The target was a Coenzyme Q-binding protein COQ10 START domain-containing protein from a Euryarchaeota archaeon, and the sequence used may represent one domain of it. The binding site comprised a helical surface near the C-terminus, the loop that follows it and a nearby stretch of strand from the N-terminal region.

Target sequence: MIKNEDYIWEITRKVLINSHISKVWDIISSERHLENFHPFCKKNQIKVWDNDSHADSIEYYNNRILYRNFYNWFEGKGFDLTISDLEGNDSLVFWRLSESDKNTLLSITIKPYIYNKGSKLKNFIPYFAFIRPKLANYLYSVLMGLKHYSETDQTVVRDQFGRHSWFS

The binder was a nanobody of 119 residues, with this starting sequence: QLQLVESGGGLVQPGGSLRLSCEASGFTVSTSYMYWYRQAPGKQRELVAFINDDGSTGYADSVKGRFTISRDNAKNTVYLQMNSLRPEDTAIYYCAKIDIVNFQGVDYWGKGTPVTVSS

This is the structural model for those sequences.
């Protein structure tokens, strides 16, 4: 059971994509989609991808591997997933699409596992000084990659939207 | 006021070389993400190369190994060295700066410098 209330803080970033929502959905709902637009993704390997179940892994260019398990799937609108390391540390990630005129507003929300459970007082400085800025930079790069690919059909180049100390 | 001024374009034969320059004013290139794009006739503008604020670089597959992006921080200028030029490299080349405050994509485009590769 995923216990959303165990996470103290979250971070959300949004991007306006000048492309129709159906195209953006087709992109993010496809097998190995991270290879097209995620600037830190070296390999996006499928574990299962069918009508009832979605799970995959992302290998970053620094050879770090994380595992995604999609536990809610909202056809055409988004999905909820866990992203996990081998030690069972789970972060929650929420992707959402909505129409904005003829374009798409896409958001990604992250509830990270680190410095984000238990005491607000003990976690405040580590989270806001170190974790949140890193996640903000990560989300910027990923969302700009998705915007680029969706609008141009050009595959995103490694580190195209900046390097990241955790994944480059 | 932000300004990007490209120069160095021209007519060159296949196999030749050109060096494009992009002089920036109103901001500092060494703390910015700087890009070269190109647009061939009848085609979409496409990424060619970039240099990040930490000096790391990347290239589109179509130019990797032939083009080199660099910068001169003292001159606030970004360069694109283009070697082994091919007819398909014919395009208008644009210098660009990305907006790292907003999610708008390219913040400012230069006017472009035309490059023609033809025998």
């Amino acid at each position: 059971m995923i216990k959303n209330e165990d996470y103290i803080w979250e971070i959300t970033r949004k991007v306006l994509i000048n492309s129709h929502i159906s195209k953006v959905w087709d992109i993010i709902s496809s097998e190995r989609h991270l290879e097209n637009f995620h600037p830190f993704c070296k390999k996006n390997q499928i574990k299962v991808w069918d009508n009832d179940s979605h799970a995959d892994s992302i290998e970053y260019y620094n050879n770090r591997i994380l595992y995604r398990n999609f536990y809610n799937w909202f056809e055409g609108k988004g999905f909820d997933l866990t992203i996990s390391d081998l030690e069972g540390n789970d972060s929650l990630v929420f992707w959402r699409l909505s129409e904005s005129d003829k374009n798409t507003l896409l958001s990604i929300t992250i509830k990270p596992y680190i410095y984000n459970k238990g005491s607000k007082l003990k976690n405040f400085i580590p989270y806001f000084a170190f974790i949140r800025p890193k996640l903000a930079n990560y989300l910027y790069s990923v969302l700009m990659g998705l915007k680029h690919y969706s609008e141009t059909d050009q595959t995103v180049v490694r580190d195209q939207f900046g390097r990241h100390s955790w994944f480059s | 006021q932000l300004q990007l001024v490209e120069s160095g374009g021209g007519l060159v034969q296949p196999g030749g070389s050109l060096r494009l320059s992009c002089e920036a004013s109103g901001f500092t290139v060494s703390t910015s993400y700087m890009y070269w794009y190109r647009q061939a006739p009848g085609k979409q503008r496409e990424l060619v190369a970039f240099i990040n604020d930490d000096g790391s670089t990347g290239y589109a597959d179509s130019v990797k190994g032939r083009f080199t992006i660099s910068r001169d921080n003292a001159k606030n200028t970004v360069y694109l060295q283009m070697n082994s030029l091919r007819p398909e490299d014919t395009a208008i080349y644009y210098c660009a700066k990305i907006d790292i405050v907003n999610f708008q994509g390219v913040d400012y485009w230069g006017k472009g410098t035309p490059v023609t590769v033809s025998s």

Residues are numbered sequentially along each chain, not by an antibody scheme. All structures and binding effects described here were computed, and would have to be confirmed by experiment.

In the starting model, the nanobody's Tyr35 and Asn52 hydrogen-bonded to the target loop's backbone at Gln160 and Asp159, respectively, and its Asp54 formed a salt bridge with target Arg163. Binder Tyr33, Phe50 and Ile98 packed against the same loop, while framework residues Gln44 and Leu47 hydrogen-bonded to target Glu151 and Gln154. In the third complementarity-determining region (CDR3), Phe103 lay against both strand and helix. Each trial was made from, and compared with, the best design up to that point, called the parent sequence.

Trial 1 changed binder Tyr35 to Thr in CDR1 and Asn102 to Met in CDR3. Predicted affinity fell sharply. Tyr35 had hydrogen-bonded to the backbone of target Gln160, whereas Asn102 had only grazed target Tyr140. Threonine retains a hydroxyl but is probably too short to make the same bond. The variant could not be placed reliably on the target, so its contacts were unknown.

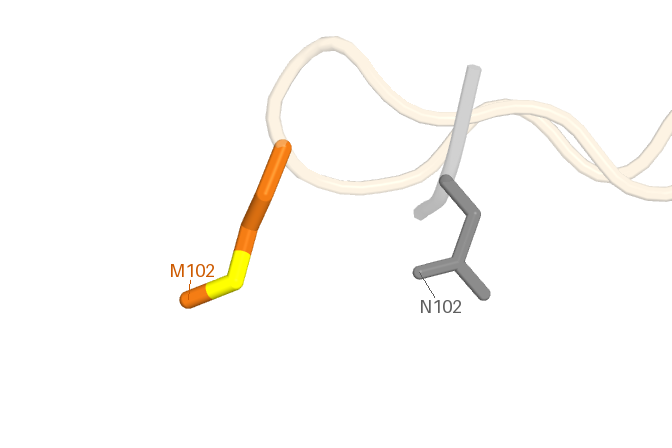
Asn102 to Met, with the variant laid onto the parent's pose, the old side chain gray and the new one orange; target residues, blue in other close-ups, are too distant to appear. These views use one predicted model apiece and draw its polar contacts as dashes; only those that persist from model to model count as bonds in the text.

In trial 2, Asn52 to Tyr in CDR2 and Ile98 to His in CDR3 were predicted to impair binding severely. Asn52 had bonded to the backbone of target Asp159, and Ile98 had rested on target Phe161. No dependable complex emerged. A bulky ring may have crowded the first site, or polar histidine may have suited the second poorly.

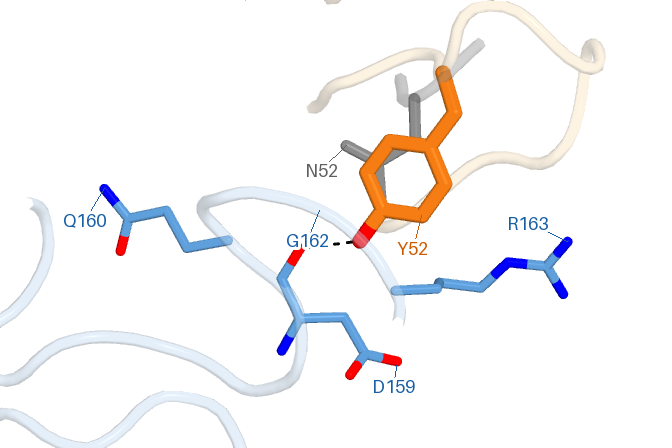
Asn52 to Tyr beside target Asp159, Gln160, Gly162 and Arg163.

Trial 3 combined Asp99 to Glu with Phe103 to Tyr, both in CDR3, and predicted affinity rose. Position 99 remained at the fringe of target Tyr140. Phe103 had contacted target Arg13, Val15, Tyr140, Leu143 and Met144; Tyr103 instead lay against Lys14 and made a main-chain hydrogen bond with the backbone of Leu16. Binder Ile100 gained packing against target Val15 and Met144. The benefit may therefore have come from a rearranged CDR3, although neither substitution was tested alone. Both entered the parent sequence.

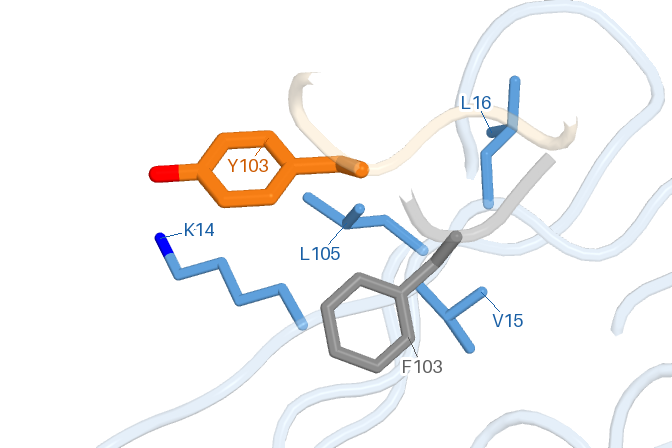
Phe103 to Tyr near target Lys14, Val15 and Leu16, with the old binder laid onto the new pose.

Trial 4 changed Ile100 to Pro and Gly105 to Pro in CDR3, giving a large predicted gain. Pro100 kept contact with target Tyr140 but gave up Val15 and Met144. Where Gly105 had only skimmed target Lys147, Pro105 packed against Tyr140 and Met144. Binder Tyr103 moved from the target's strand to Ala136 and Asn137 in the helix. Elsewhere, binder Gln44 regained its bond to the backbone of target Glu151, and binder Tyr33 lost contact with target Phe161.

Proline restricts backbone motion and offers a nonpolar ring that fits well against aromatic side chains. The pair plausibly held CDR3 in a shape suited to the helix, and both substitutions were carried forward.

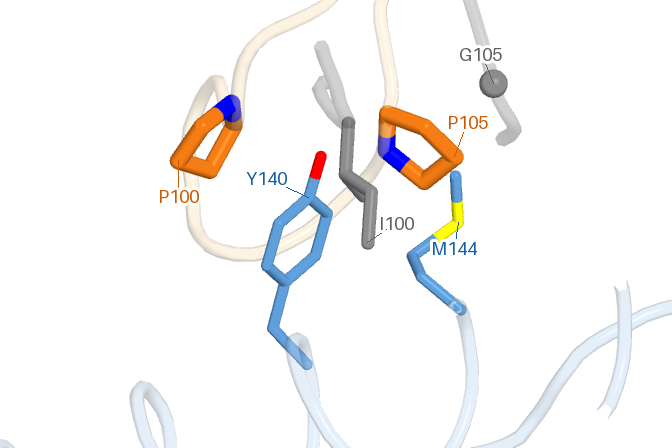
Ile100 to Pro and Gly105 to Pro with target Tyr140 and Met144, the old binder laid onto the new pose.

In trial 5, the CDR3 substitutions Glu99 to Arg and Pro105 to Gly were predicted to diminish binding greatly. Arg99 gained a hydrogen bond to target Tyr140 through its own backbone, but Gly105 made no lasting contact, and binder Tyr103 left target Ala136 and Asn137. The new bond apparently could not offset the lost packing, although the charge reversal may also have contributed.

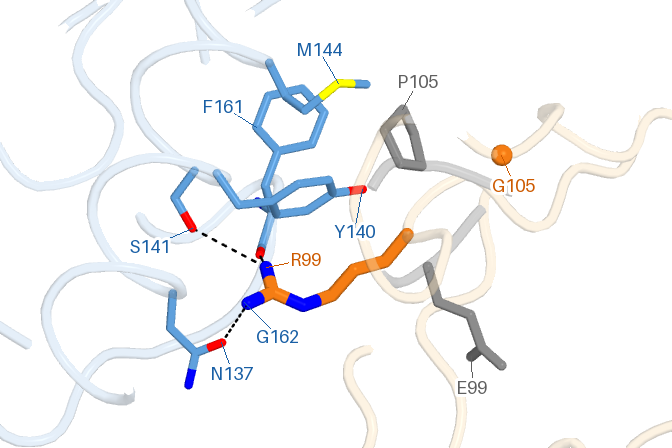
Glu99 to Arg and Pro105 to Gly near target Asn137, Tyr140, Met144 and Phe161.

Trial 6 paired Tyr59 to Phe in CDR2 with Tyr103 to Met in CDR3, and predicted affinity fell. Either ring at position 59 merely brushed target Val157. Met103 kept contact with target Ala136 but exchanged Asn137 for Arg13, and binder Ser56 gained contact with target Arg163. A flexible methionine may have covered the helix less well than a flat ring.

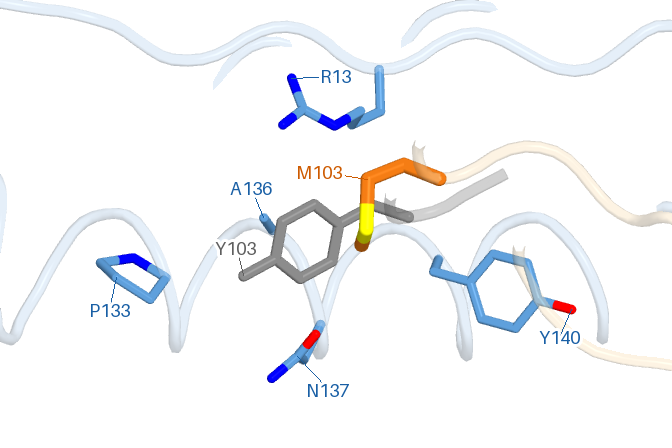
Tyr103 to Met among target Arg13, Pro133, Ala136, Asn137 and Tyr140.

Trial 7 introduced Asn52 to Thr in CDR2 and Gln104 to Asp in CDR3. The predicted loss was large, and no reliable binding geometry was found. Gln104 had been peripheral, just reaching target Lys14 and Tyr140. Threonine lacks the amide of Asn52 and may have missed the backbone of target Asp159, though the added negative charge could not be excluded as a cause.

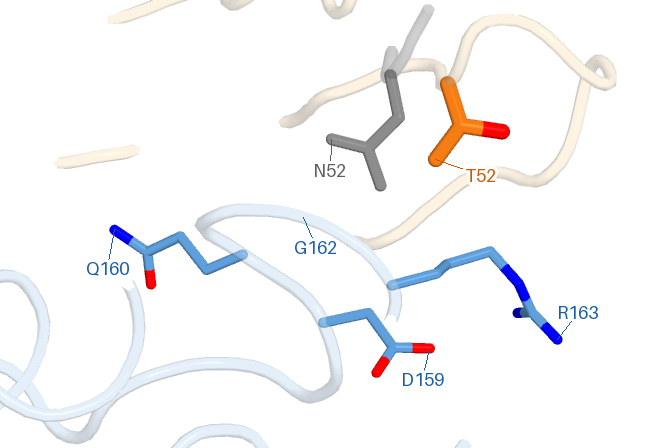
Asn52 to Thr beside target Asp159, Gln160, Gly162 and Arg163.

Trial 8 altered CDR1 with Tyr33 to Trp and Tyr35 to Arg, and predicted affinity fell steeply. Trp33 added target Tyr140 and Phe161 to the existing Gly162 contact, but Arg35 lost the bond to the Gln160 backbone. The salt bridge from binder Asp54 disappeared, and binder Pro100 traded its packing on target Tyr140 for a backbone hydrogen bond. A broader aromatic surface seemingly did not compensate for disturbed polar contacts along the target loop.

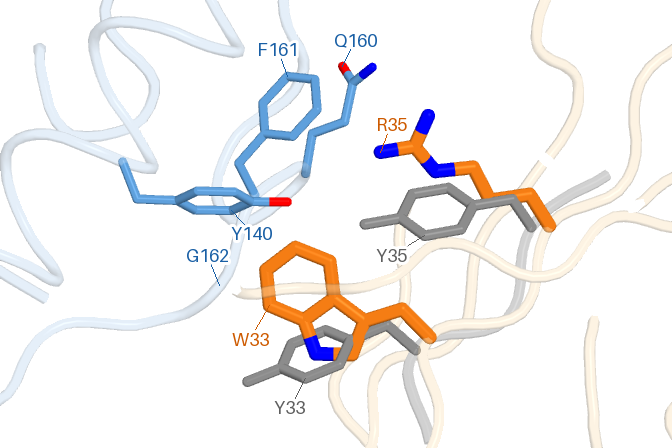
Tyr33 to Trp and Tyr35 to Arg with target Tyr140, Gln160, Phe161 and Gly162.

In trial 9, Asn52 to Thr in CDR2 and Pro105 to Ser in CDR3 brought a large predicted loss. The original residues had engaged separate parts of the target: the Asp159 backbone in the loop, and Tyr140 and Met144 in the helix. Both attachments may have weakened, but the modelled complex was too uncertain to show this.

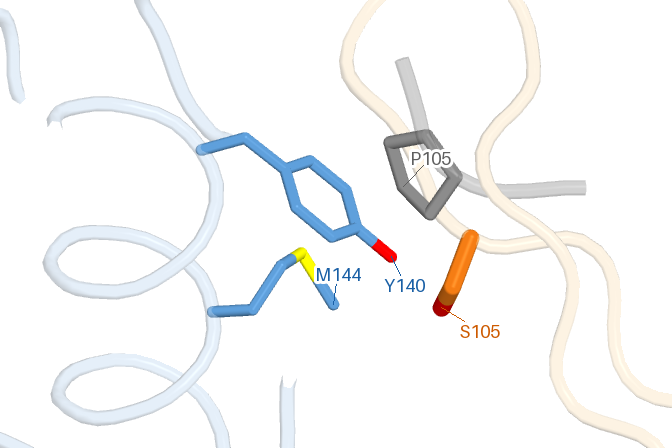
Pro105 to Ser beside target Tyr140 and Met144.

Trial 10 changed Phe50 to Tyr and Asn52 to Gln in CDR2, which was predicted to impair binding greatly. Phe50 had nestled against target Val157, Asp159 and Gln160, next to the hydrogen bond from Asn52. The new contacts could not be assigned, but the result suggested that this patch had little room for an added hydroxyl, an added methylene, or both.

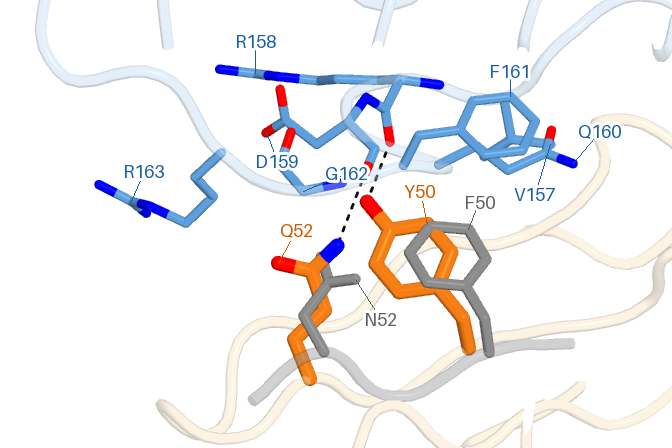
Phe50 to Tyr and Asn52 to Gln along the target loop from Val157 to Arg163.

Trial 11 combined Phe50 to Met in CDR2 with Tyr103 to Phe in CDR3. Predicted affinity fell far below that of the parent sequence. The substitutions removed an aromatic ring from the target loop and a hydroxyl from the residue facing target Ala136 and Asn137. Without a trustworthy model of the complex, the cause remained open.

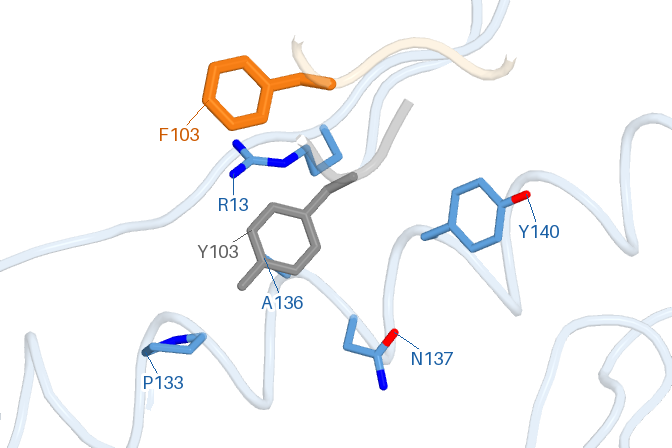
Tyr103 to Phe near target Arg13, Ala136, Asn137 and Tyr140, with the variant laid onto the parent's pose.

In trial 12, Tyr33 to Trp in CDR1 and Gln104 to Leu in CDR3 were predicted to diminish binding sharply. Trp33 lay against target Gly162, as tyrosine had, and Leu104 remained marginal to target Tyr140. These nearly unchanged contacts did not explain the loss.

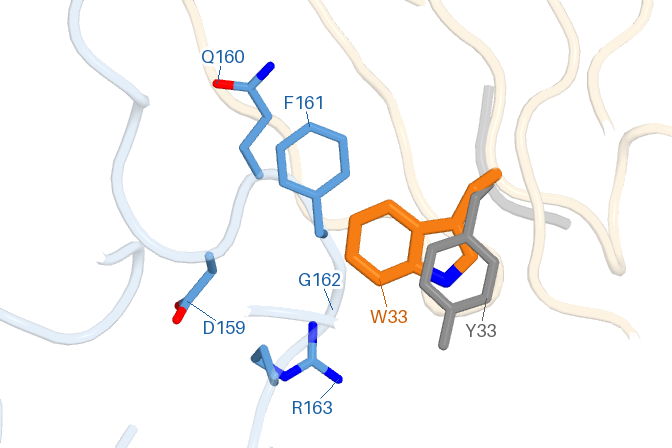
Tyr33 to Trp beside the target loop from Asp159 to Arg163.

Trial 13 changed Val101 to Glu and Tyr103 to Phe in CDR3, with a large predicted loss. Neither residue at position 101 made persistent contact. Phe103 moved from target Ala136 and Asn137 to Arg13 and Lys14, and binder Pro105 lost its packing on target Tyr140. Either the missing hydroxyl or the new charge could have shifted CDR3, since even a residue outside the interface can influence loop shape.

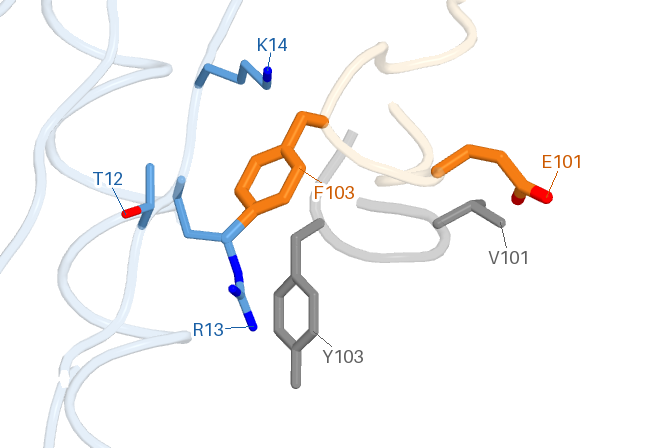
Tyr103 to Phe and Val101 to Glu with target Thr12, Arg13 and Lys14, the old binder laid onto the new pose.

Trial 14 tested Pro100 to Ser and Tyr103 to Glu in CDR3, and predicted affinity fell markedly. Ser100 still touched target Tyr140, while Glu103 left the helix to form a salt bridge with target Arg13. Binder Pro105 again lost Tyr140. An ion pair must compete with solvation by water, and this one may have been worth less than the packing and rigidity given up.

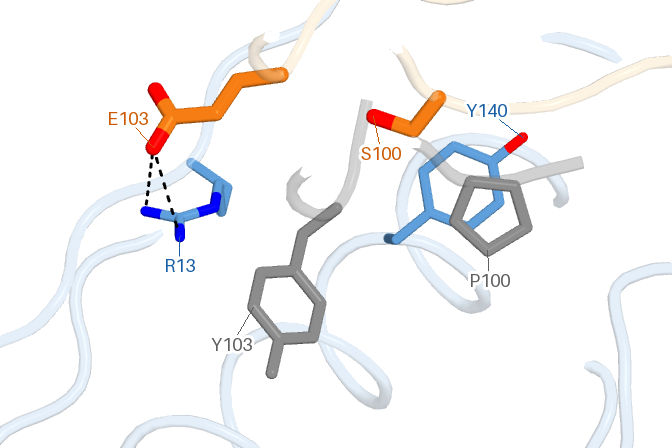
Tyr103 to Glu and Pro100 to Ser with target Arg13 and Tyr140, the old binder laid onto the new pose.

In trial 15, Asp54 to Ala in CDR2 and Ile98 to Phe in CDR3 produced a large predicted loss. Ile98 had only grazed the target helix; Phe98 packed against target Met144 and Phe161 and bonded through its backbone to Tyr140. However, Ala54 could not pair with target Arg163, binder Asn52 lost its hydrogen bond, and binder Leu47 lost contact with target Val157. The loosened hold on the loop probably outweighed the new packing, though the larger ring might itself have caused some of that loosening.

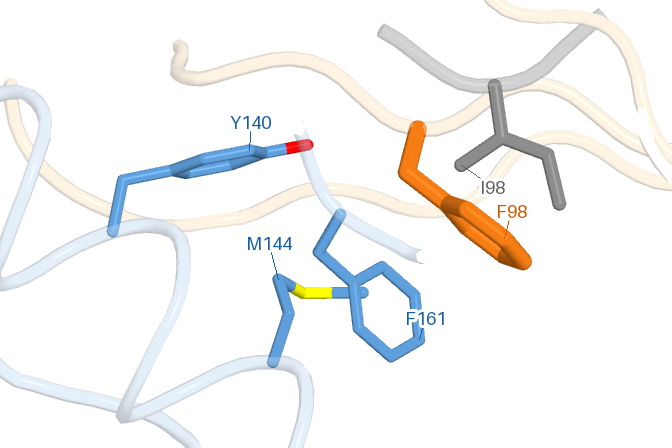
Ile98 to Phe among target Tyr140, Met144 and Phe161.

Trial 16 paired Phe50 to Leu in CDR2 with Tyr103 to Gly in CDR3 and was predicted to impair binding severely. The variant had no well-defined position on the target. Leucine may have covered target Val157, Asp159 and Gln160 less fully than phenylalanine, and glycine left no side chain to meet Ala136 and Asn137.

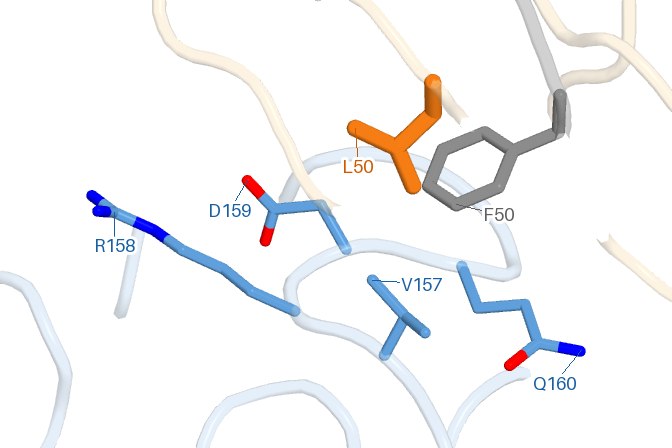
Phe50 to Leu beside target Val157, Arg158, Asp159 and Gln160.

Trial 17 changed Pro100 to Ile and Pro105 to Ser in CDR3, and predicted affinity fell sharply. Ile100 reached target Val15 and Met144 as well as Tyr140, while Ser105 exchanged Tyr140 and Met144 for Lys147. Binder Tyr103 returned from the helix to target Lys14 and Leu16. This closely reproduced the arrangement of trial 3, supporting the inference that the prolines together directed CDR3 onto the helix.

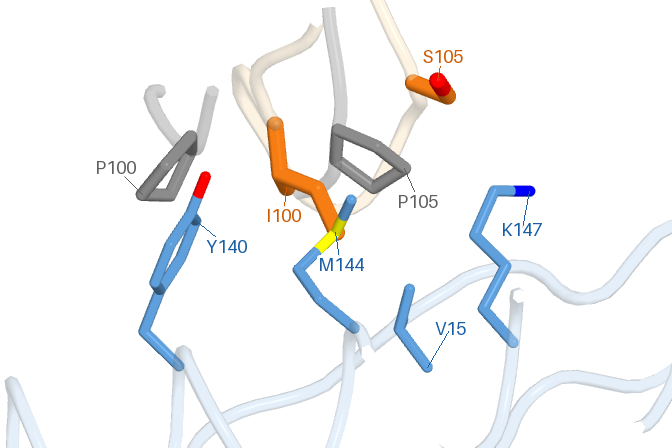
Pro100 to Ile and Pro105 to Ser with target Val15, Tyr140, Met144 and Lys147, the old binder laid onto the new pose.

The best design was the parent sequence established in trial 4. It carried Asp99 to Glu, Ile100 to Pro, Phe103 to Tyr and Gly105 to Pro, and had a confidently modelled interface with a large predicted gain over the start.

Final sequence: QLQLVESGGGLVQPGGSLRLSCEASGFTVSTSYMYWYRQAPGKQRELVAFINDDGSTGYADSVKGRFTISRDNAKNTVYLQMNSLRPEDTAIYYCAKIEPVNYQPVDYWGKGTPVTVSS

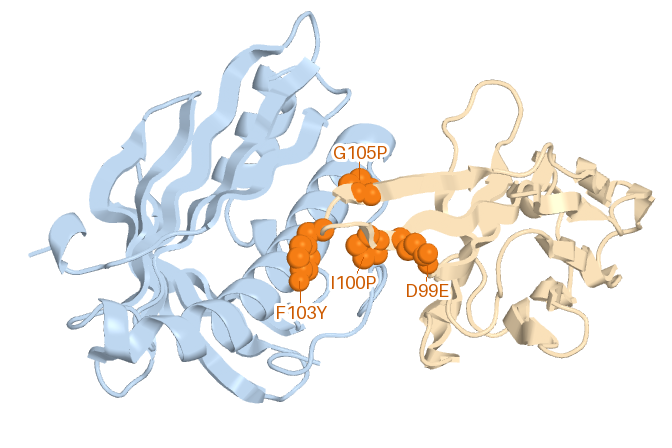
The whole final complex, with the target pale blue, the binder pale orange and the side chains that differ from the start shown as orange spheres.

Overall, the predictions favored a binder that engaged both the target's helix and its adjoining loop. On the helix, they favored rigid, compact prolines at binder positions 100 and 105, together covering target Tyr140 and Met144, and tyrosine at 103 against Ala136 and Asn137. On the loop, they favored binder Tyr35 and Asn52 as hydrogen-bond partners for the backbone, aromatic Tyr33 and Phe50 for packing, and acidic Asp54 opposite target Arg163, with support from framework Gln44 and Leu47.

Because substitutions came in pairs, these individual preferences remained inferences. The predictions argued against resizing binder residues 50 and 52, enlarging residue 33 to tryptophan, and replacing the CDR3 prolines or Tyr103. They also disfavored adding a new contact at the expense of the loop's polar bonds or the packing on the helix.